# Side-chain replacements in an antibody Fv against a TonB C-terminal domain protein

A protein surface that mixes charged and hydrophobic side chains on neighbouring strands and loops poses a chemical problem: a binder must cover the nonpolar parts without leaving charges or backbone groups buried and unpaired. The target here, a TonB C-terminal domain-containing protein from Myxococcota, presented such a surface.

Target sequence: MPSPKIALALGVLLSALASADASRAAAQEDGGFDRSAASSALSSVDLAKCKNPKAARGEGHVLVRFAPSGSASEAVVDKGPMVGTPVAKCIAGQYKKAKVPAFKGQPVQVGKTFHFD

Starting Fv: VH: DVQLQESGPSLVKPSQTLSLTCSVTGDSITKIPWSWIRKFPGNRLEYMGYVFSEGMTQYNPSLKSRISITRDTSKNQYYLDLNSVTTEDTATYYCANKSGDYWGQGTLVTVSA VL: DIVLTQSPATLSVTPGNSVSLSCRASQSVSSSLHWYQQKSHESPRLLIKFASTLNSGIPSRFSGSGSGTDFTLSINSVETEDFGMYFCQQDRSNGTTFGGGTKLEIK

Backbone model:
Amino acid sequence: MPSPKIALALGVLLSALASADASRAAAQEDGGFDRSAASSALSSVDLAKCKNPKAARGEGHVLVRFAPSGSASEAVVDKGPMVGTPVAKCIAGQYKKAKVPAFKGQPVQVGKTFHFD
Amino acid sequence: DVQLQESGPSLVKPSQTLSLTCSVTGDSITKIPWSWIRKFPGNRLEYMGYVFSEGMTQYNPSLKSRISITRDTSKNQYYLDLNSVTTEDTATYYCANKSGDYWGQGTLVTVSA
Amino acid sequence: DIVLTQSPATLSVTPGNSVSLSCRASQSVSSSLHWYQQKSHESPRLLIKFASTLNSGIPSRFSGSGSGTDFTLSINSVETEDFGMYFCQQDRSNGTTFGGGTKLEIK
Repeated sequence: MPSPKIALALGVLLSALASADASRAAAQEDGGFDRSAASSALSSVDLAKCKNPKAARGEGHVLVRFAPSGSASEAVVDKGPMVGTPVAKCIAGQYKKAKVPAFKGQPVQVGKTFHFD
Repeated sequence: DVQLQESGPSLVKPSQTLSLTCSVTGDSITKIPWSWIRKFPGNRLEYMGYVFSEGMTQYNPSLKSRISITRDTSKNQYYLDLNSVTTEDTATYYCANKSGDYWGQGTLVTVSA
Repeated sequence: DIVLTQSPATLSVTPGNSVSLSCRASQSVSSSLHWYQQKSHESPRLLIKFASTLNSGIPSRFSGSGSGTDFTLSINSVETEDFGMYFCQQDRSNGTTFGGGTKLEIK
């Protein structure tokens, strides 16, 4: 086999390393993203400020989008009895404070199940 | 009152992209999550995915490589694009809000050569 | 995926009698289980949300119960307008799934 493939692999991250390498390269450009750190950050969010005797309660789910800076750029409560109520916005606001280590590539979306009393 | 209406082709050829529009009236699409659901022959229902008020999406994993749900807030519309369709994508397609309170009429899309 | 198994597949009933429809989840969905009605040539209609909460505008002859894995939709004194398909749907975690449906038909 000609040596140009070796030089290509060393000098340029091109499609000559096939779809598998392109897939891994895309994952590594997202792959500065630390999913373990995200899980820990979301588990540490304190919802106490949102407690209200009249608010909907129970198990919910939140979607959080992290920007490459590591900050949560968006958060939304997408499932559970809080959806469509004022407390859902409060809960989402607490999750929007979560931070992870900065990463490269596209924003990354993470989900978290929570219980709200 | 909120009303939804699906529009798009009723016939799509295999390997093409199926593109549908949901037009929403009576409220802004930016306020609540909006979904696409389909019903296959034989009465099986499948959630395809959602778009949220902030533009976030979540897709059924079985469709993840082929589906895109987008919106145009100035037209109060959201869209379904399903790539590389096969005859197994023949179904009635519905738009609805995520909580299921508002539904369109449904539109039958047939995938056939 | 969480599989929802509805039983029976078909239920024949004389109007005026009461019925119960079953939905069993392959793993716990807590209370994140919803019931829809779909009549021929119509869109699905949300009846019960979160296992037991009657949706606005739904007649009180409909009720839901259960949590975890076993859920029941009850219709007291079935009316002719109630015939059609009934689906359970869960959305507890990442996946949203529907049951295969129960057809309620006139006996």

All structures and outcomes were predicted, and none was measured. Numbering is sequential along each chain. Binder residues carry the prefix VH or VL, and residues without one belong to the target. The starting Fv could not be placed reliably on the target, and each variant was made from the best design so far.

## 1. VL S30Y

By the model's reckoning, VL S30Y in CDR-L1 gave a weaker binder than the starting design. Neither design had a dependable pose, so contacts could not explain the cost of exchanging serine for a bulky aromatic. Serine was retained.

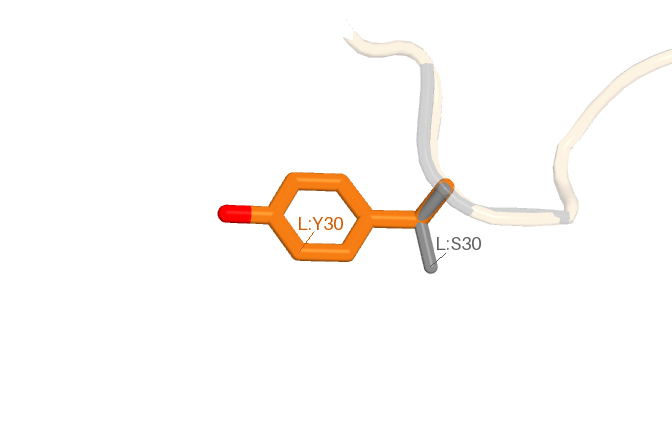
VL S30Y, with the old binder laid onto the new pose; close-ups show the old side chain in gray, the new in orange and target residues in blue, though none is near enough here. In every panel, a dashed line is a polar contact in that particular model; the text goes by what most predictions agree on, which may be fewer bonds.

## 2. VH E54N

With VH E54N in CDR-H2, predicted affinity went up. A well-defined pose emerged, in which the asparagine hydrogen-bonded to E74 and to the backbone of A75. In this background, a neutral amide able to donate hydrogen bonds may have suited the neighbourhood of E74 better than a second carboxylate. The replacement was carried forward.

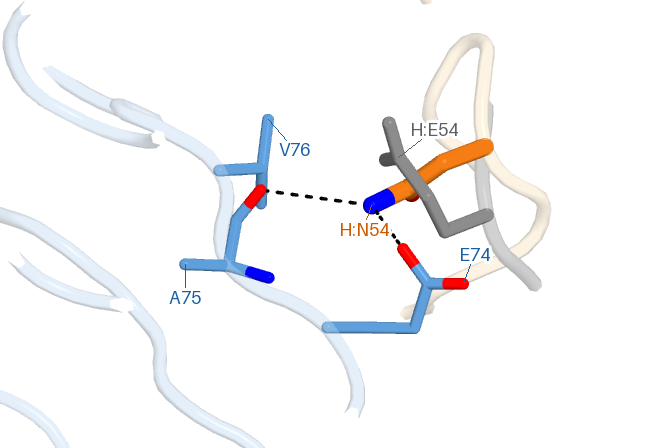
VH E54N with target residues E74, A75 and V76.

## 3. VH M56I, VL R92H and VL S93H

Against the best design so far, the combination of VH M56I, VL R92H and VL S93H likely lost heavily on binding, and it was discarded. VH M56 in CDR-H2 had lain across L63, R65, E74, A75, V76 and Q109. In CDR-L3, VL R92 had formed a salt bridge with E59, while VL S93 had rested on H61 and hydrogen-bonded to T113. The variant had no reliable pose, and no single replacement could be blamed.

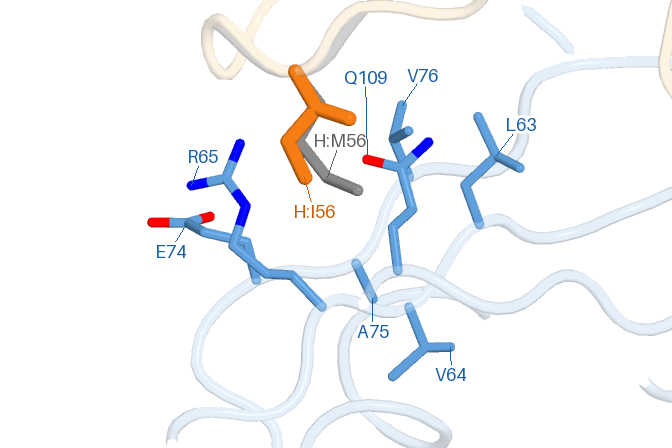
VH M56I, laid onto the earlier design's pose, with target residues including L63, R65, E74 and V76.

## 4. VL G95L

The model judged the VL G95L variant a weaker binder than the best design so far. Glycine and leucine at this CDR-L3 position both only grazed K79, so contacts did not explain the loss. Glycine, whose flexibility may have suited the loop, stayed.

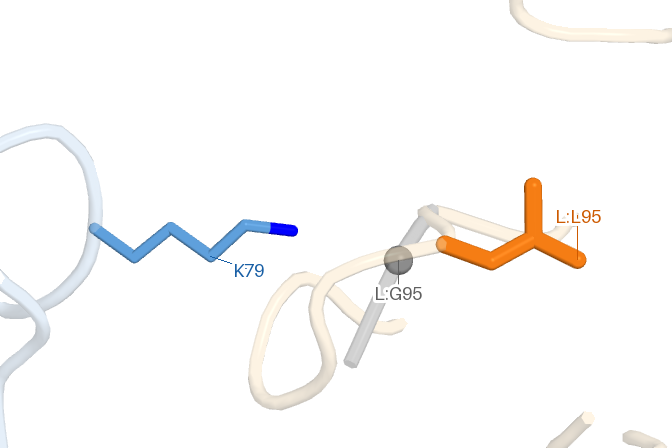
VL G95L with target residue K79.

## 5. VH G55R

Computed affinity rose with VH G55R in CDR-H2, and the replacement was kept. Glycine had made no persistent contact, and arginine only brushed R65. Elsewhere, VH Y50 gained packing and a hydrogen bond with D78, and VL G95 gained a backbone hydrogen bond to K79, although VH F52 left L63. The benefit may therefore have been indirect.

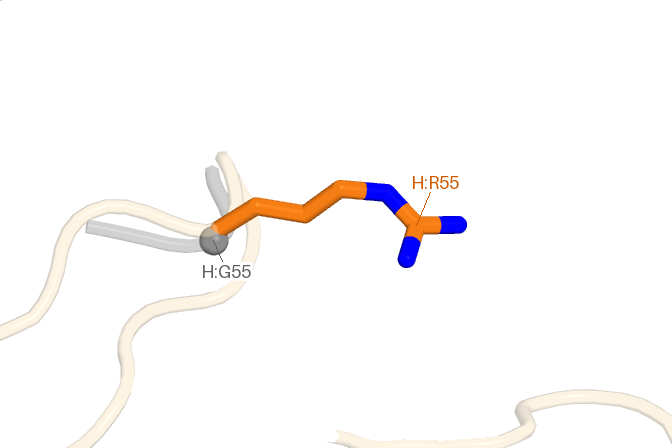
VH G55R, with no target residue near enough to draw.

## 6. VL D91Q

VL D91Q in CDR-L3 likely lost to the best design so far on binding, by a wide margin. The aspartate had packed against K79 and made a backbone hydrogen bond to it, whereas the glutamine variant could not be placed with confidence. A negative charge beside that lysine plausibly mattered. Aspartate was retained.

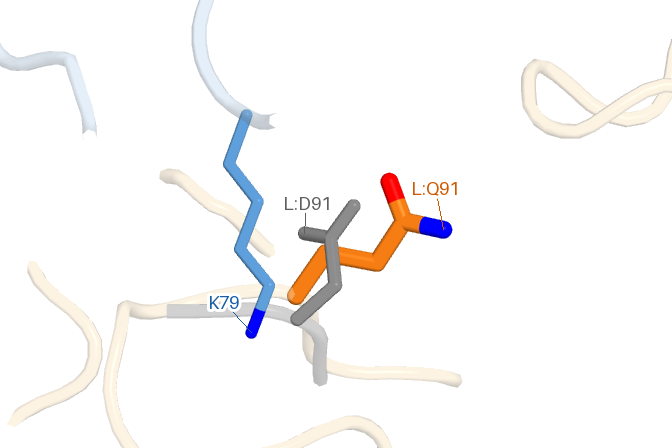
VL D91Q with target residue K79.

## 7. VH K98Y

As modelled, VH K98Y in CDR-H3 made a weaker binder and was dropped. The lysine had lain against D78 and hydrogen-bonded to its backbone. Tyrosine instead contacted K79 and V83 and bonded to the backbone of G80. VH P33 also reached V83, but VL D91 lost its backbone hydrogen bond to K79. The new contacts apparently did not make up for removing a positive charge near D78.

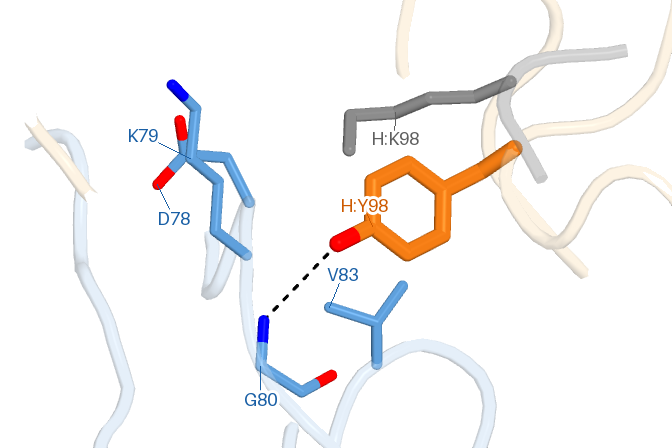
VH K98Y with target residues D78, K79, G80 and V83.

## 8. VL S93I

Predicted affinity fell with VL S93I in CDR-L3, so serine stayed. It had made a hydrogen bond to T113 and a backbone hydrogen bond to K79, while isoleucine scarcely reached K79. The pose shifted: VL R92 took over the backbone hydrogen bond to K79 from VL D91, and packing was lost between VH M56 and V64 and between VH K98 and D78. A branched hydrophobic side chain may have fitted this loop poorly.

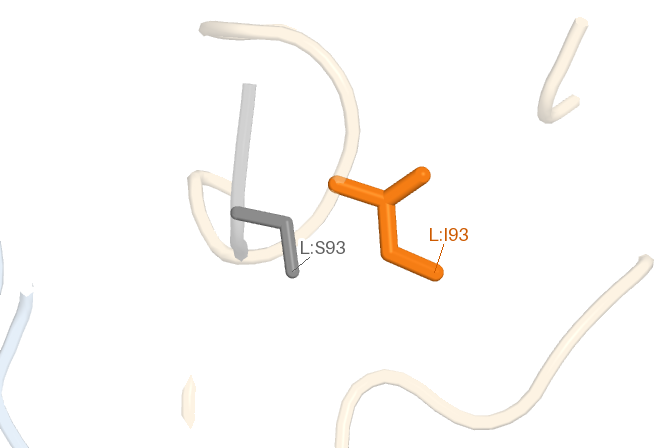
VL S93I, with the old binder laid onto the new pose and no target residue near enough to draw.

## 9. VH I32S

Against the best design so far, VH I32S in CDR-H1 likely won on binding, and it was adopted. Neither residue made lasting contact with the target. Elsewhere, VL D91 exchanged its backbone hydrogen bond to K79 for a salt bridge, and VH K98 ceased packing against D78. The smaller side chain may have let the Fv settle into better charge pairing.

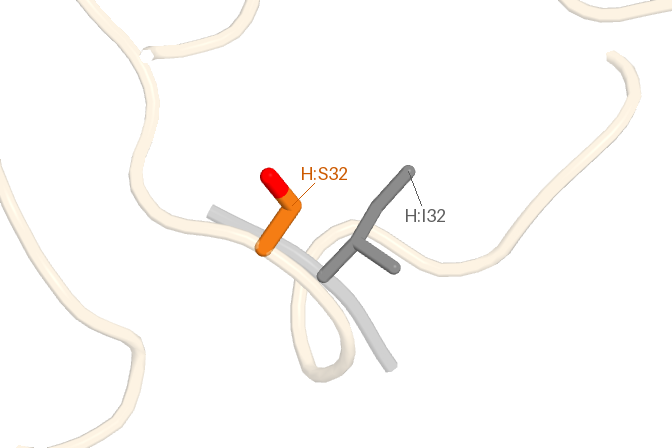
VH I32S, with no target residue near enough to draw.

## 10. VL S93Q

By the model's estimate, the VL S93Q variant was about as good a binder as the best design so far. Glutamine gave up the serine's contacts with H61 and T113 for a backbone hydrogen bond to K79, and VH N54 gained one to R65. These changes seemed to balance, and serine was kept.

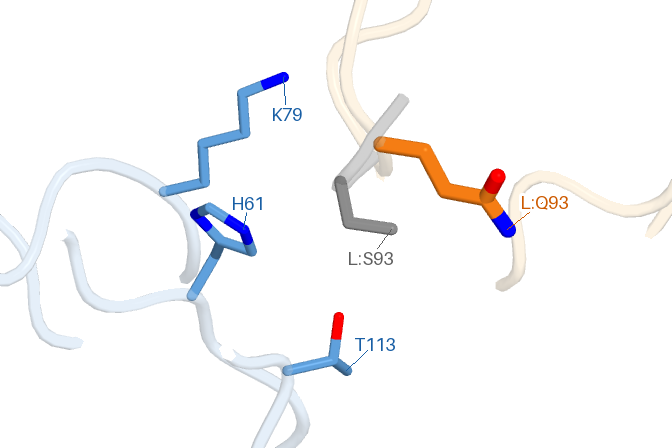
VL S93Q with target residues H61, K79 and T113.

## 11. VH K31Q, VH Y50K and VL S93N

With VH K31Q, VH Y50K and VL S93N together, computed affinity dropped sharply, and none was kept. VH position 31 in CDR-H1 had no stable contact before or after. VH Y50 in CDR-H2 had packed against D78 and hydrogen-bonded to it, but lysine hardly reached it, despite the complementary charge. VL N93 only skimmed K79 and T113, losing the serine's hold on H61 and T113. The VL D91 salt bridge also disappeared, although VH N54 regained its bond to the A75 backbone. Losing the tyrosine was a plausible cause, but this was not isolated.

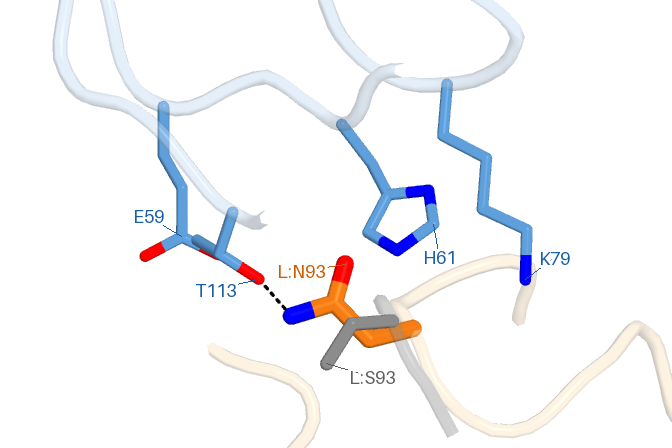
VL S93N with target residues E59, H61, K79 and T113.

## 12. VH F52Y

VH F52Y in CDR-H2 likely fell far behind the best design so far on binding. Tyrosine preserved the phenylalanine's packing against V76 and D78 and added L63. However, VH Y50 lost both interactions with D78, and VL D91 lost its salt bridge with K79. Accommodating one extra hydroxyl may have disturbed these polar contacts. Phenylalanine remained.

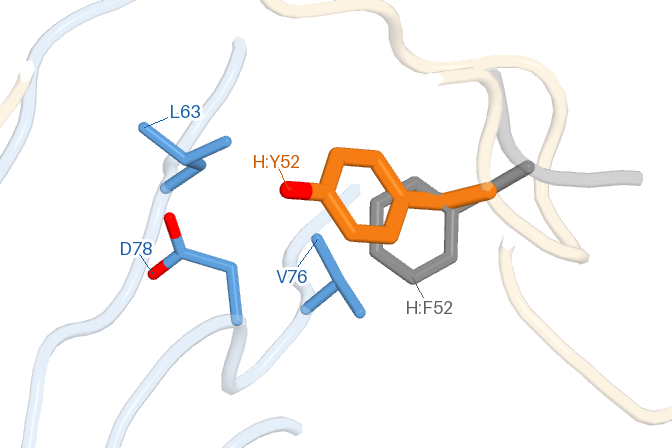
VH F52Y with target residues L63, V76 and D78, the old binder laid onto the new pose.

## 13. VL S93G

The model rated the VL S93G variant about as strong a binder as the best design so far. Glycine had only marginal contact with K79, suggesting that the serine's packing against H61 and hydrogen bond to T113 contributed little. The replacement was not taken forward.

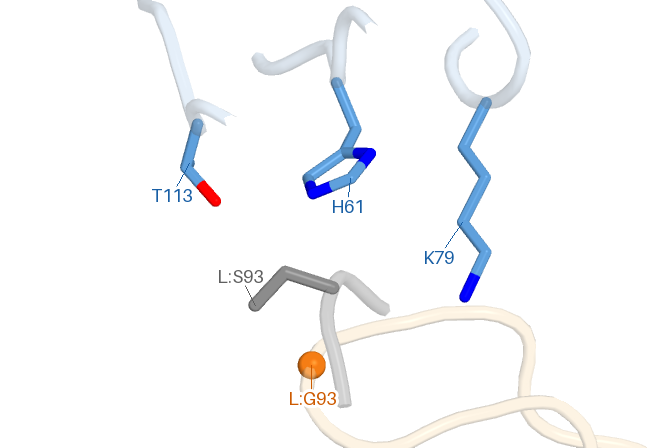
VL S93G with target residues H61, K79 and T113.

## 14. VL S32M

Predicted affinity increased with VL S32M in CDR-L1, which was kept. Serine had only just reached E59, whereas methionine packed against both E59 and K79, probably by lying along their hydrocarbon stems. This apparently outweighed the loss of two hydrogen bonds, from VL S93 to T113 and from the VL G95 backbone to K79.

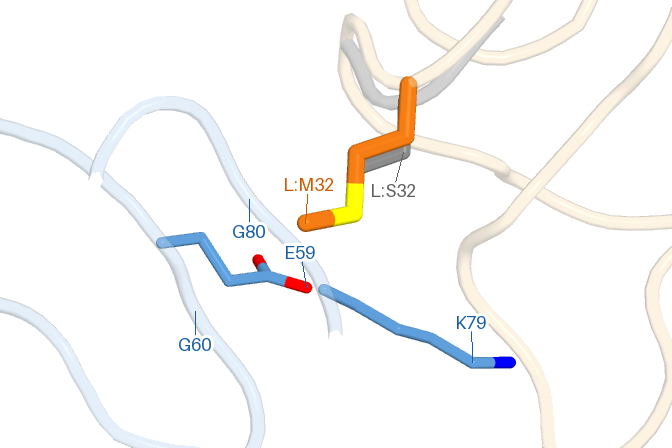
VL S32M with target residues E59, G60, K79 and G80.

## 15. VL F50Y, VL D91E and VL R92N

Compared with the best design so far, VL F50Y, VL D91E and VL R92N together likely lost on binding and were discarded. In CDR-L2, tyrosine kept the ring's contacts with G80 and P81 and added a hydrogen bond to the G80 backbone. VL E91 still lay against K79 but formed no salt bridge, and VL N92 traded the salt bridge with E59 for a backbone hydrogen bond to K79. E59 also lost the packing of VL M32 and gained a hydrogen bond from VL S30. The new hydrogen bonds may have been poor substitutes for the charge pairs, though individual effects were unresolved.

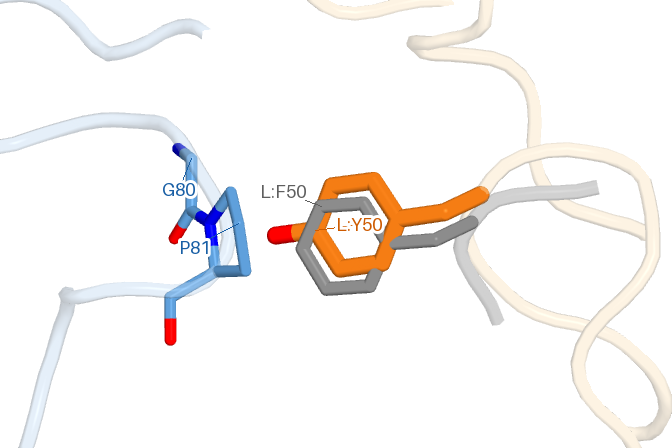
VL F50Y with target residues G80 and P81.

## 16. VH N54E, VL S93Q and VL T96S

By the model's reckoning, the variant with VH N54E, VL S93Q and VL T96S was a stronger binder, and all three were adopted. The restored glutamate made no lasting contact, giving up the asparagine's packing and hydrogen bond with E74. In CDR-L3, VL position 93 still grazed K79, while VL position 96 lost its faint contact with it.

The gains lay elsewhere: VH S53 hydrogen-bonded to E74, and VH P33 settled against V76 and D78. Meanwhile, VH F52 lost packing with D78, VH M56 with Q109 and VL M32 with E59. The new partner for E74 may have made the asparagine dispensable, but no single replacement could be credited.

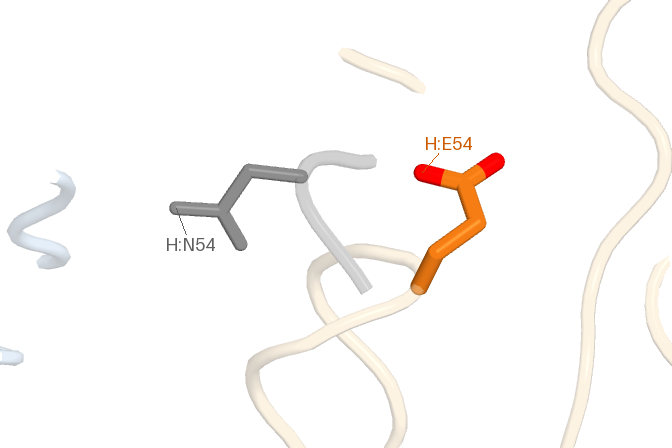
VH N54E, with the old binder laid onto the new pose and no target residue near enough to draw.

## The final design and what the target favored

Variant 16 was the best overall, with a confidently modelled interface and far better predicted binding than the start. Its net replacements were VH I32S, VH G55R, VL S32M, VL S93Q and VL T96S.

Final Fv: VH: DVQLQESGPSLVKPSQTLSLTCSVTGDSITKSPWSWIRKFPGNRLEYMGYVFSERMTQYNPSLKSRISITRDTSKNQYYLDLNSVTTEDTATYYCANKSGDYWGQGTLVTVSA VL: DIVLTQSPATLSVTPGNSVSLSCRASQSVSSMLHWYQQKSHESPRLLIKFASTLNSGIPSRFSGSGSGTDFTLSINSVETEDFGMYFCQQDRQNGSTFGGGTKLEIK

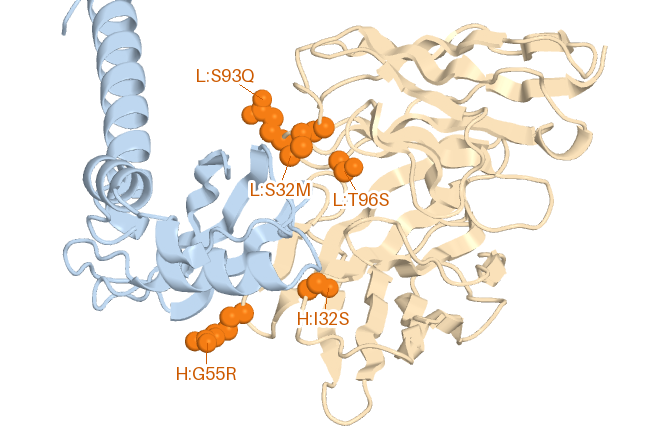
The whole final complex, with the target in pale blue, the binder in pale orange and side chains that differ from the start as orange spheres.

On the VH side, the predictions favored nonpolar packing bordered by polar partners. Flexible VH M56 covered L63 to R65 and E74 to V76, supported by VH F52 and VH P33 on V76 and VH Q58 on L63. D78 took hydrogen bonds from VH Y50 and, at its backbone, from VH K98. E74 paired with the VH S53 hydroxyl and formed a salt bridge with VH R55, despite that arginine's closeness to R65. Away from the contacts, serine was preferred to isoleucine at VH position 32.

On the VL side, they favored aspartate at position 91 beside K79, arginine at 92 and serine at 30 for E59, methionine at 32 against K79 and G80, and an aromatic ring at 50 over G80 and P81. VL position 93 tolerated serine, glutamine or glycine.

The predictions argued against neutralizing VL D91, placing bulky hydrophobic residues at VL positions 93 or 95, and introducing tyrosine at VH position 52, VH position 98 or VL position 30. Overall, they favored added packing where D78 and K79 kept their polar side-chain partners.